User: The target is a DRBM domain-containing protein from Salvia: MLSQECRNPSPNFSNPTSSTVSVNSNNQSDFVKGSAKAYLHLLCTAKHWKQPLFECCNEEGPPHIKLFTFKVSILSEVGFVILESYSHARSTKKAAAEDAAEGALWCLKHMTI

The starting antibody Fv is: VH: QVQLVQSGAEVKKPGSSVKVSCKASGGTFRIAYDSWVRQAPGQGLEWMGSIDLLDGRANYAQKFQGRVTITADESTSTAYMELSSLRSEDTAVYYCAREKVLGFVHWGQGTLVTVSS VL: DIQMTQSPSSVSASVGDRVTITCRASQGIVDLLNWYQQKPGKAPKLLIYAADSLASGVPSRFSGSGSGTDFTLTISSLQPEDFATYYCQQELAGYTFGQGTKVEIK

Predicted structure:
Amino acid sequence: MLSQECRNPSPNFSNPTSSTVSVNSNNQSDFVKGSAKAYLHLLCTAKHWKQPLFECCNEEGPPHIKLFTFKVSILSEVGFVILESYSHARSTKKAAAEDAAEGALWCLKHMTI
Amino acid sequence: QVQLVQSGAEVKKPGSSVKVSCKASGGTFRIAYDSWVRQAPGQGLEWMGSIDLLDGRANYAQKFQGRVTITADESTSTAYMELSSLRSEDTAVYYCAREKVLGFVHWGQGTLVTVSS
Amino acid sequence: DIQMTQSPSSVSASVGDRVTITCRASQGIVDLLNWYQQKPGKAPKLLIYAADSLASGVPSRFSGSGSGTDFTLTISSLQPEDFATYYCQQELAGYTFGQGTKVEIK
């Protein structure tokens, strides 16, 4: 049984101001050109896995600059944990969920079978 | 490197069954689907079914539902495909294939199954 | 059932030519489309996955594009070892292969 914790690699996923370049297929674009969360749902459907489970696992900082960390869990059809991916701390829950999904997709691409 | 090695060629009579094995070597057991794809002489590729190695659940193409059974034995790293009620049109090369996430990255060498009276 | 239709059925080409093969799905499959090369007597070999991602060890003269229903495999400069049959394959729902495109010496 495989269970793995994953995260976006630091260099490209920690550079948020390069958004205009990302349109041309860059860091995350091996699998996806839109929402990583949406693509991960699609992939789980195609692989007959349960839909991805997103959880906010940490909140830090004062209320007006609070940061969120999300975990996404990928489960087999019968509930075995395939992998878990943690986001970097992000300023919104939506951004944290997307970051967690990006990490999961990266890990799935680079896993050895 | 992962290698998939299949059992040898078989000659079968109509109405019988065949069971082809596919042993994985040179890698570790991980998240994977083992799939079975056949190719009749001069024809294209046809997916038959797959098994999720993590939980042992199999999924079959509608055409083969009821005639094909796909299983796996984790302890020996071997997958099996059994096709029953064989007909002459089942004469084909049967491949096992393994995907990483998308796409069949590893293929066995193929097993020729000839169905003739 | 998602039908996959390749065009052309065969192409006759010379070394150095650009070869383009198309694949159409009967419904949208996003980018869950793969391309394979098969030589006579051999198992297929994965070339492209997820419409445009090059598989490990595949030469850069191979490229893929498309999304939704229409997909293209391009060989930018045909080499002698590229004479083979090429298949597309969707994996959104089950796995369906196109009928194949044979690339032969002119």
């Amino acid at each position: 049984m495989l269970s793995q914790e994953c995260r976006n690699p630091s260099p490209n996923f920690s550079n948020p101001t390069s958004s205009t370049v990302s349109v041309n297929s860059n860091n995350q674009s091996d699998f996806v050109k839109g929402s990583a969360k949406a693509y991960l749902h699609l992939l789980c459907t195609a692989k007959h896995w349960k839909q991805p489970l997103f959880e906010c696992c940490n909140e830090e900082g004062p209320p007006h600059i609070k940061l969120f960390t999300f975990k996404v869990s990928i489960l087999s059809e019968v509930g075995f944990v395939i992998l878990e991916s943690y986001s970097h701390a992000r300023s919104t829950k939506k951004a944290a969920a997307e970051d967690a999904a990006e990490g999961a997709l990266w890990c799935l691409k680079h896993m050895t079978i | 490197q992962v290698q998939l090695v299949q059992s040898g060629a078989e000659v079968k009579k109509p109405g019988s069954s065949v069971k082809v094995s596919c042993k994985a070597s040179g890698g570790t057991f991980r998240i994977a689907y083992d799939s079975w794809v056949r190719q009749a002489p001069g024809q294209g590729l046809e997916w038959m079914g797959s098994i999720d190695l993590l939980d042992g659940r199999a999924n079959y193409a509608q055409k083969f539902q009821g005639r094909v059974t796909i299983t796996a034995d984790e302890s020996t790293s071997t997958a099996y495909m059994e096709l029953s009620s064989l007909r002459s049109e089942d004469t084909a090369v049967y491949y096992c294939a393994r995907e990483k996430v998308l796409g069949f990255v590893h293929w066995g060498q193929g097993t020729l199954v000839t169905v003739s009276s | 059932d998602i039908q996959m239709t390749q065009s052309p059925s065969s192409v006759s080409a010379s070394v150095g030519d650009r070869v383009t093969i198309t694949c159409r799905a009967s419904q949208g499959i996003v980018d869950l489309l793969n391309w394979y090369q098969q030589k006579p007597g051999k198992a297929p070999k994965l070339l492209i996955y997820a419409a445009d991602s090059l598989a490990s060890g595949v030469p850069s003269r191979f490229s893929g594009s498309g999304s939704g229903t229409d997909f293209t495999l391009t060989i930018s400069s045909l080499q002698p070892e590229d004479f083979a049959t090429y298949y597309c394959q969707q994996e959104l729902a089950g796995y369906t292969f196109g009928q194949g495109t044979k690339v032969e010496i002119k």

Where do they meet?

Advisor: Target helices present Y39, L42, L43, K47, L108 and M111, mainly to heavy CDR-H3 and the light chain. Heavy CDR-H2 lies against E77, V78, F80 and I82. Antibody residues are marked heavy or light, the rest are the target's, and numbering is sequential along each chain. All structures and binding effects here are computed, not measured.

User: What happens with heavy N59D and heavy E99D together?

Advisor: Predicted affinity is about the same, so the start remains the running best. Heavy D99 keeps the glutamate's salt bridge to K47, and heavy D59 turns a marginal contact with H48 into a hydrogen bond. Losses elsewhere, including heavy K100's contacts with M111, may offset that.

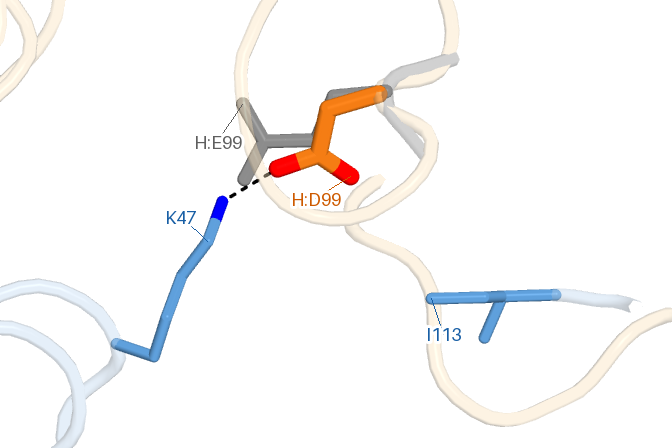
Heavy E99D with K47 and I113, showing the old side chain in gray, the new in orange and target residues in blue. The close-ups each come from a single predicted structure, whose polar contacts are dashed; the text counts only contacts that most of the models share.

User: And light L92M?

Advisor: This variant is a comparable predicted binder and is not kept. Methionine rests against L42 as leucine does, so either hydrophobic side chain seems to suit this CDR-L3 position.

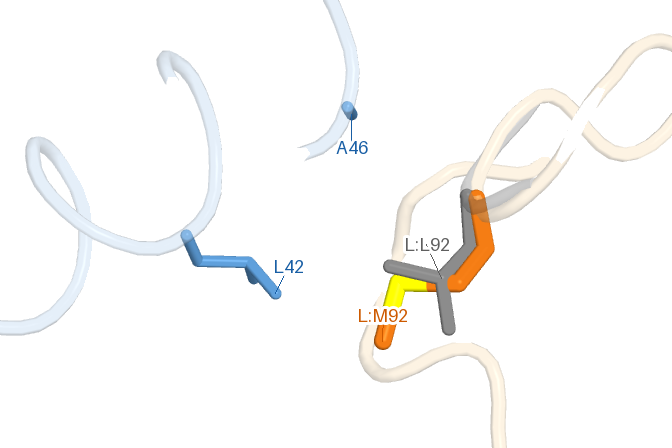
Light L92M with target L42 and A46.

User: What about light D52R?

Advisor: It is computed to be unfavorable and is dropped. The CDR-L2 aspartate has no steady target contact, and arginine only grazes D30, forming no salt bridge. Heavy K100 trades K109 and I113 for T112, but the contacts offer no clear explanation.

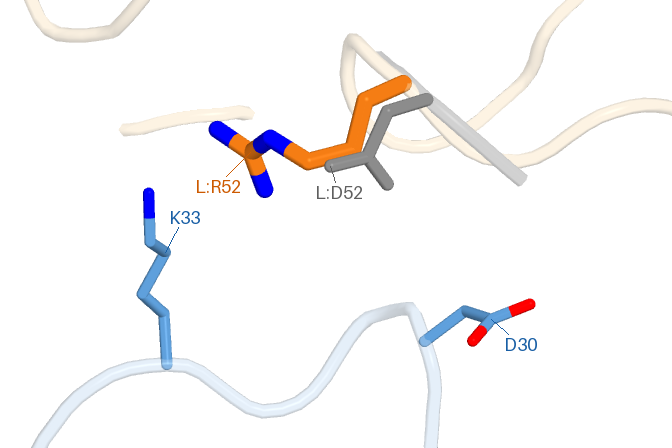
Light D52R with target D30 and K33.

User: How do heavy G56I and heavy R57I fare?

Advisor: Predicted affinity is higher, and this becomes the running best. Position 56 makes no steady contact either way, while heavy I57 keeps the arginine's packing against E77 but loses V78. Neighboring heavy D55 gains hydrogen bonds to S76 and the backbone of E77 and V78. The pair may settle CDR-H2 into a better shape, though neither replacement can be credited alone.

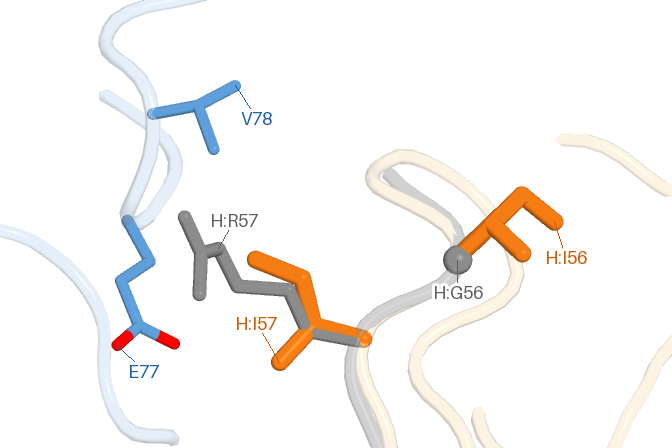
Heavy G56I and R57I with target E77 and V78, the old binder laid onto the new pose.

User: What does heavy V101P do?

Advisor: The result is a far poorer predicted binder, so valine stays. Proline keeps the backbone hydrogen bond to K47 and the contact with L108, but exchanges L43 for W49. The pose shifts, and heavy Y33, heavy L54 and light L32 lose packing. The ring may constrain CDR-H3 awkwardly.

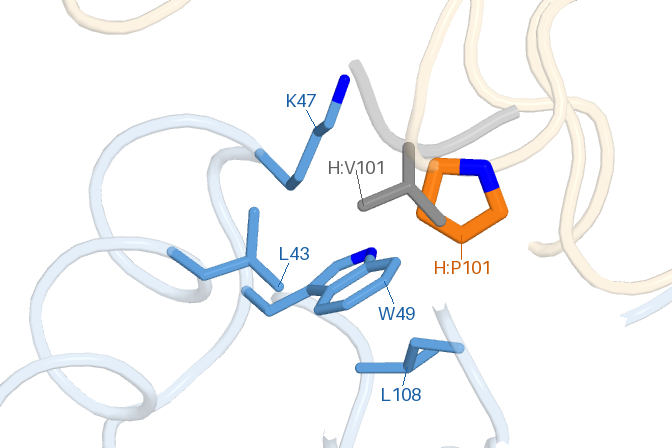
Heavy V101P with target L43, K47, W49 and L108.

User: Suppose heavy D55L is combined with light E91Y.

Advisor: That variant is expected to be a much weaker binder and is discarded. Leucine cannot make the aspartate's hydrogen bonds around S76, and tyrosine lacks the charge for glutamate's salt bridge to K47. Either loss could matter, but the model finds no reliable pose to examine.

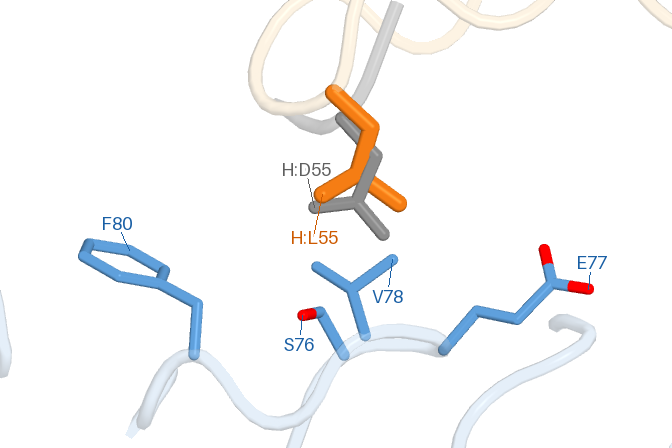
Heavy D55L with target S76, E77, V78 and F80.

User: How about heavy L102F?

Advisor: This replacement is computed to be favorable and joins the running best. Leucine packs against L43, whereas phenylalanine also reaches L108 and K109, and its backbone hydrogen-bonds to T112. The pose shifts and some packing is lost elsewhere, but the larger ring probably fills this largely hydrophobic space between helices better.

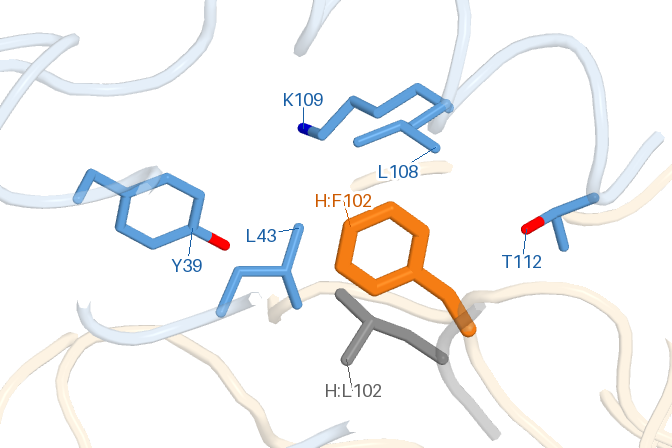
Heavy L102F with target Y39, L43, L108, K109 and T112.

User: And heavy I31P with light Y95W?

Advisor: Predicted affinity is essentially unchanged, and neither is carried forward. Heavy P31 keeps isoleucine's contacts with I82 and M111 and adds W49, while heavy Y33 loses its hydrogen bond to W49 in a shifted pose. Light Y95 only brushes K47, and tryptophan makes no steady contact. Gains and losses may cancel.

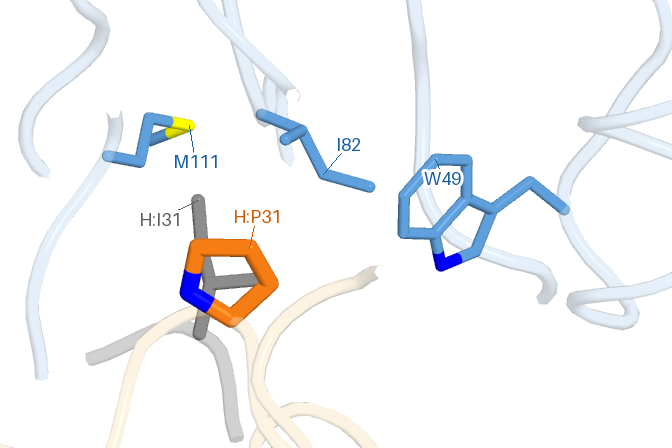
Heavy I31P with target W49, I82 and M111.

User: What comes of heavy N59L?

Advisor: Predicted affinity is far lower, so asparagine stays. It lies against H48, whereas leucine contacts W106 and H110 in a shifted pose that costs heavy Y33 its bond to W49 and heavy I57 its packing on E77. Since aspartate was tolerated in an earlier pair, a small polar group seems to suit this spot.

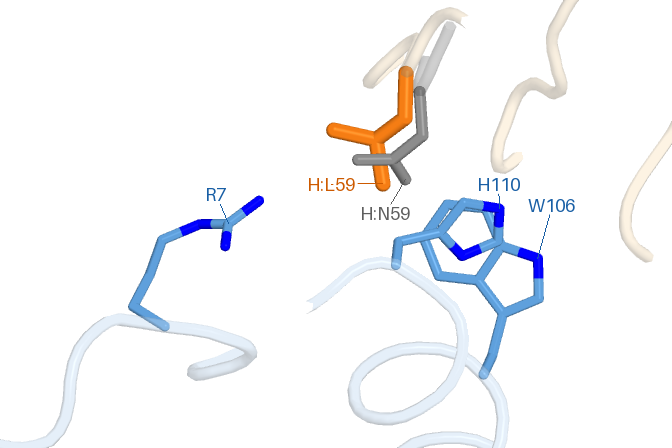
Heavy N59L with target R7, W106 and H110, the old binder laid onto the new pose.

User: What if heavy F102R accompanies light L92T?

Advisor: The pair is computed to be strongly unfavorable and is dropped. No trustworthy pose emerges. Light L92 is by now only marginally in contact with A46, so a charge replacing the ring among L43, L108 and K109 is the likelier cause, though this variant cannot separate the two.

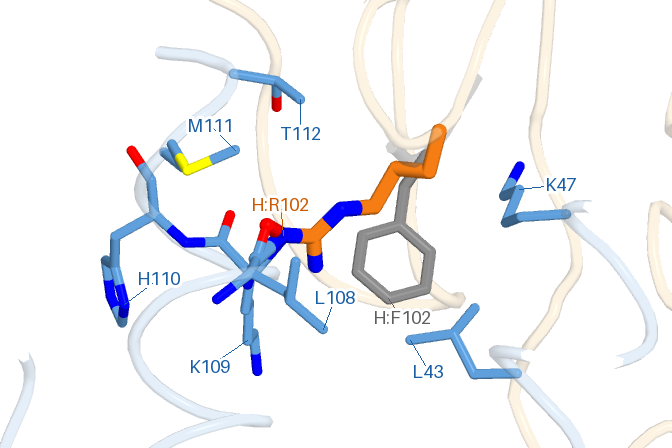
Heavy F102R with target L43, K47 and L108 through T112.

User: And heavy D55R?

Advisor: It makes a much poorer predicted binder and is not kept. Aspartate sits near the like-charged E77, so a positive charge might seem attractive. Yet the hydrogen bonds around S76 vanish, and arginine merely skims C6, G103 and C107 in a different pose. This loop appears to need a short hydrogen-bond acceptor, which arginine and leucine both fail to supply.

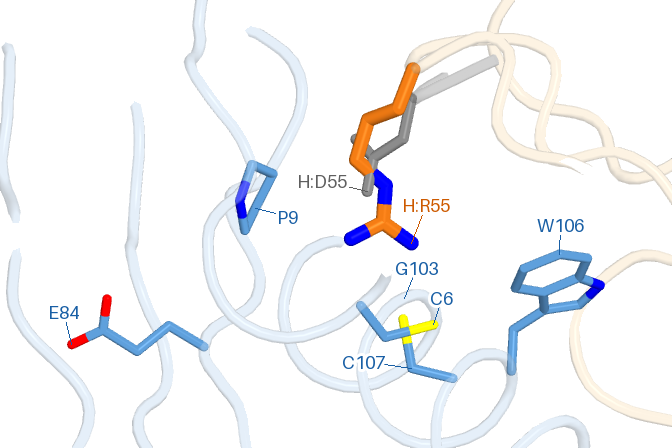
Heavy D55R with target C6, P9, E84, G103, W106 and C107, the old binder laid onto the new pose.

User: How does light V30K fare?

Advisor: A far weaker binder is expected, so valine stays. It packs against Y39 from CDR-L1, and a long, charged lysine plausibly suits that aromatic surface poorly. The variant's pose is too uncertain to confirm this.

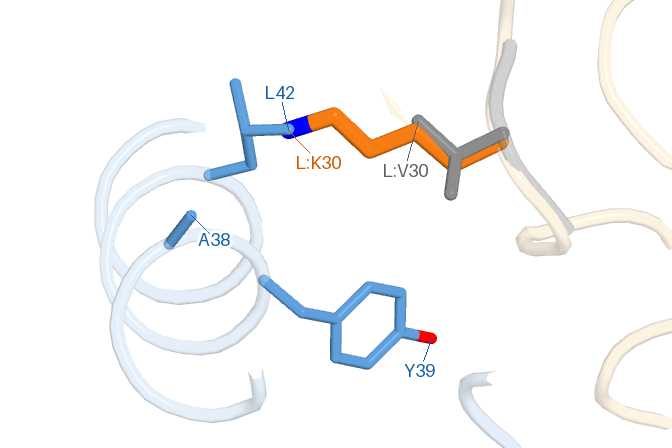
Light V30K with target A38, Y39 and L42, the variant laid onto the earlier design's pose.

User: What about light E91D?

Advisor: Predicted affinity is lower, and the running best keeps glutamate. Aspartate has the same charge but is a carbon shorter, and the salt bridge to K47 gives way to faint contact with A46 and K47. Reach appears to matter here as well as charge.

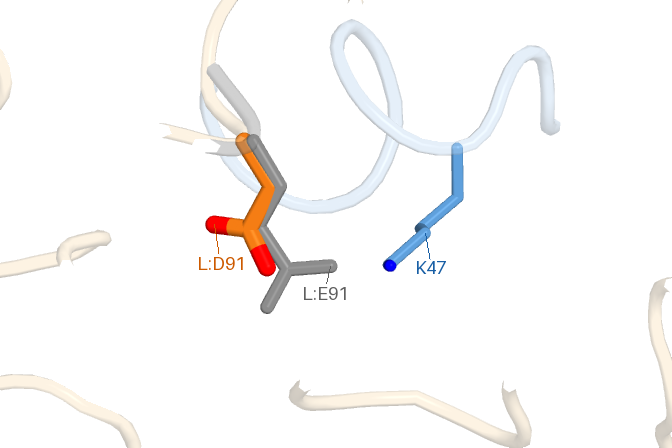
Light E91D with target K47.

User: And heavy F29S with heavy K100V?

Advisor: This variant is a better predicted binder and becomes the running best. Position 29 has no steady target contact before or after, and heavy V100 packs against M111 as lysine does. Heavy R30 gains a hydrogen bond to the V81 backbone, heavy Y33 regains packing on K47, and light V30 reaches F31. The benefit may be indirect and cannot be assigned to either replacement.

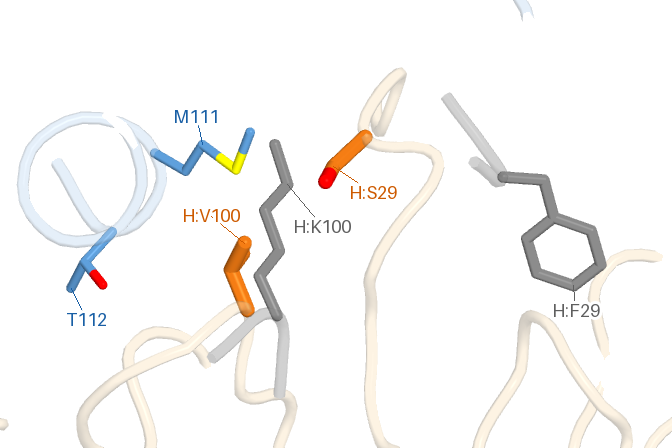
Heavy K100V and F29S with target M111 and T112.

User: What does heavy V101P do in this background?

Advisor: It is computed to be unfavorable, though less severely than before, and is dropped. Proline keeps valine's contacts with K47 and L108, but heavy R30 loses V81, heavy V100 loses M111 and light V30 loses F31. Again the cost seems to spread through the interface.

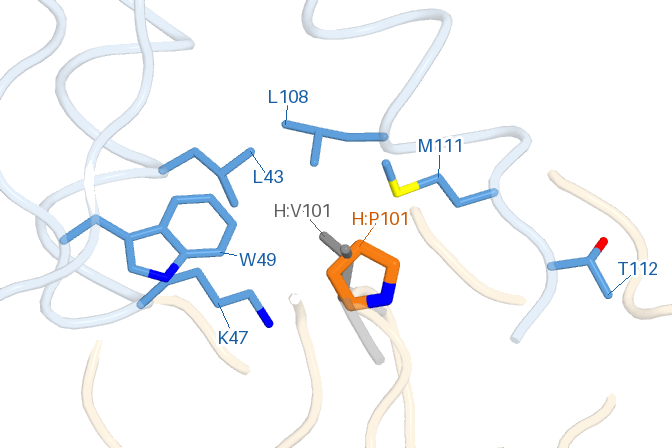
Heavy V101P with target L43, K47, W49, L108, M111 and T112.

User: Which design is best overall?

Advisor: The one carrying heavy F29S, G56I, R57I, K100V and L102F is a far better predicted binder than the start, with a confidently modelled interface: VH: QVQLVQSGAEVKKPGSSVKVSCKASGGTSRIAYDSWVRQAPGQGLEWMGSIDLLDIIANYAQKFQGRVTITADESTSTAYMELSSLRSEDTAVYYCAREVVFGFVHWGQGTLVTVSS VL: DIQMTQSPSSVSASVGDRVTITCRASQGIVDLLNWYQQKPGKAPKLLIYAADSLASGVPSRFSGSGSGTDFTLTISSLQPEDFATYYCQQELAGYTFGQGTKVEIK

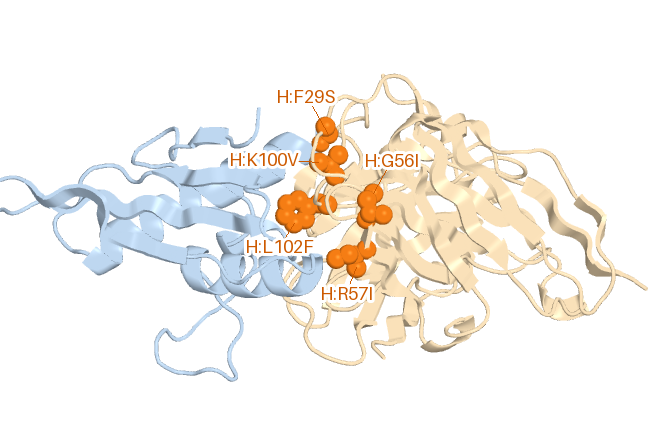
The final complex, with the target pale blue, the binder pale orange and side chains that differ from the start as orange spheres.

User: So what does this target want from a binder?

Advisor: The predictions favor acidic partners for K47: heavy E99, where aspartate also reaches, and light E91, where it falls short. They favor heavy D55 for hydrogen bonds to the S76 to V78 stretch, and a small polar residue at heavy 59 beside H48.

The helical surface suits hydrophobic side chains: phenylalanine at heavy 102 against L43, K109 and T112, valine at heavy 101 against L108, and valine at light 30 against F31 and Y39. The paired replacements at heavy 56 and 57, and at heavy 29 and 100, are favored as pairs.

The predictions argue against proline at heavy 101, leucine at heavy 59, a positive charge at heavy 55, light 30 or light 52, and probably arginine at heavy 102.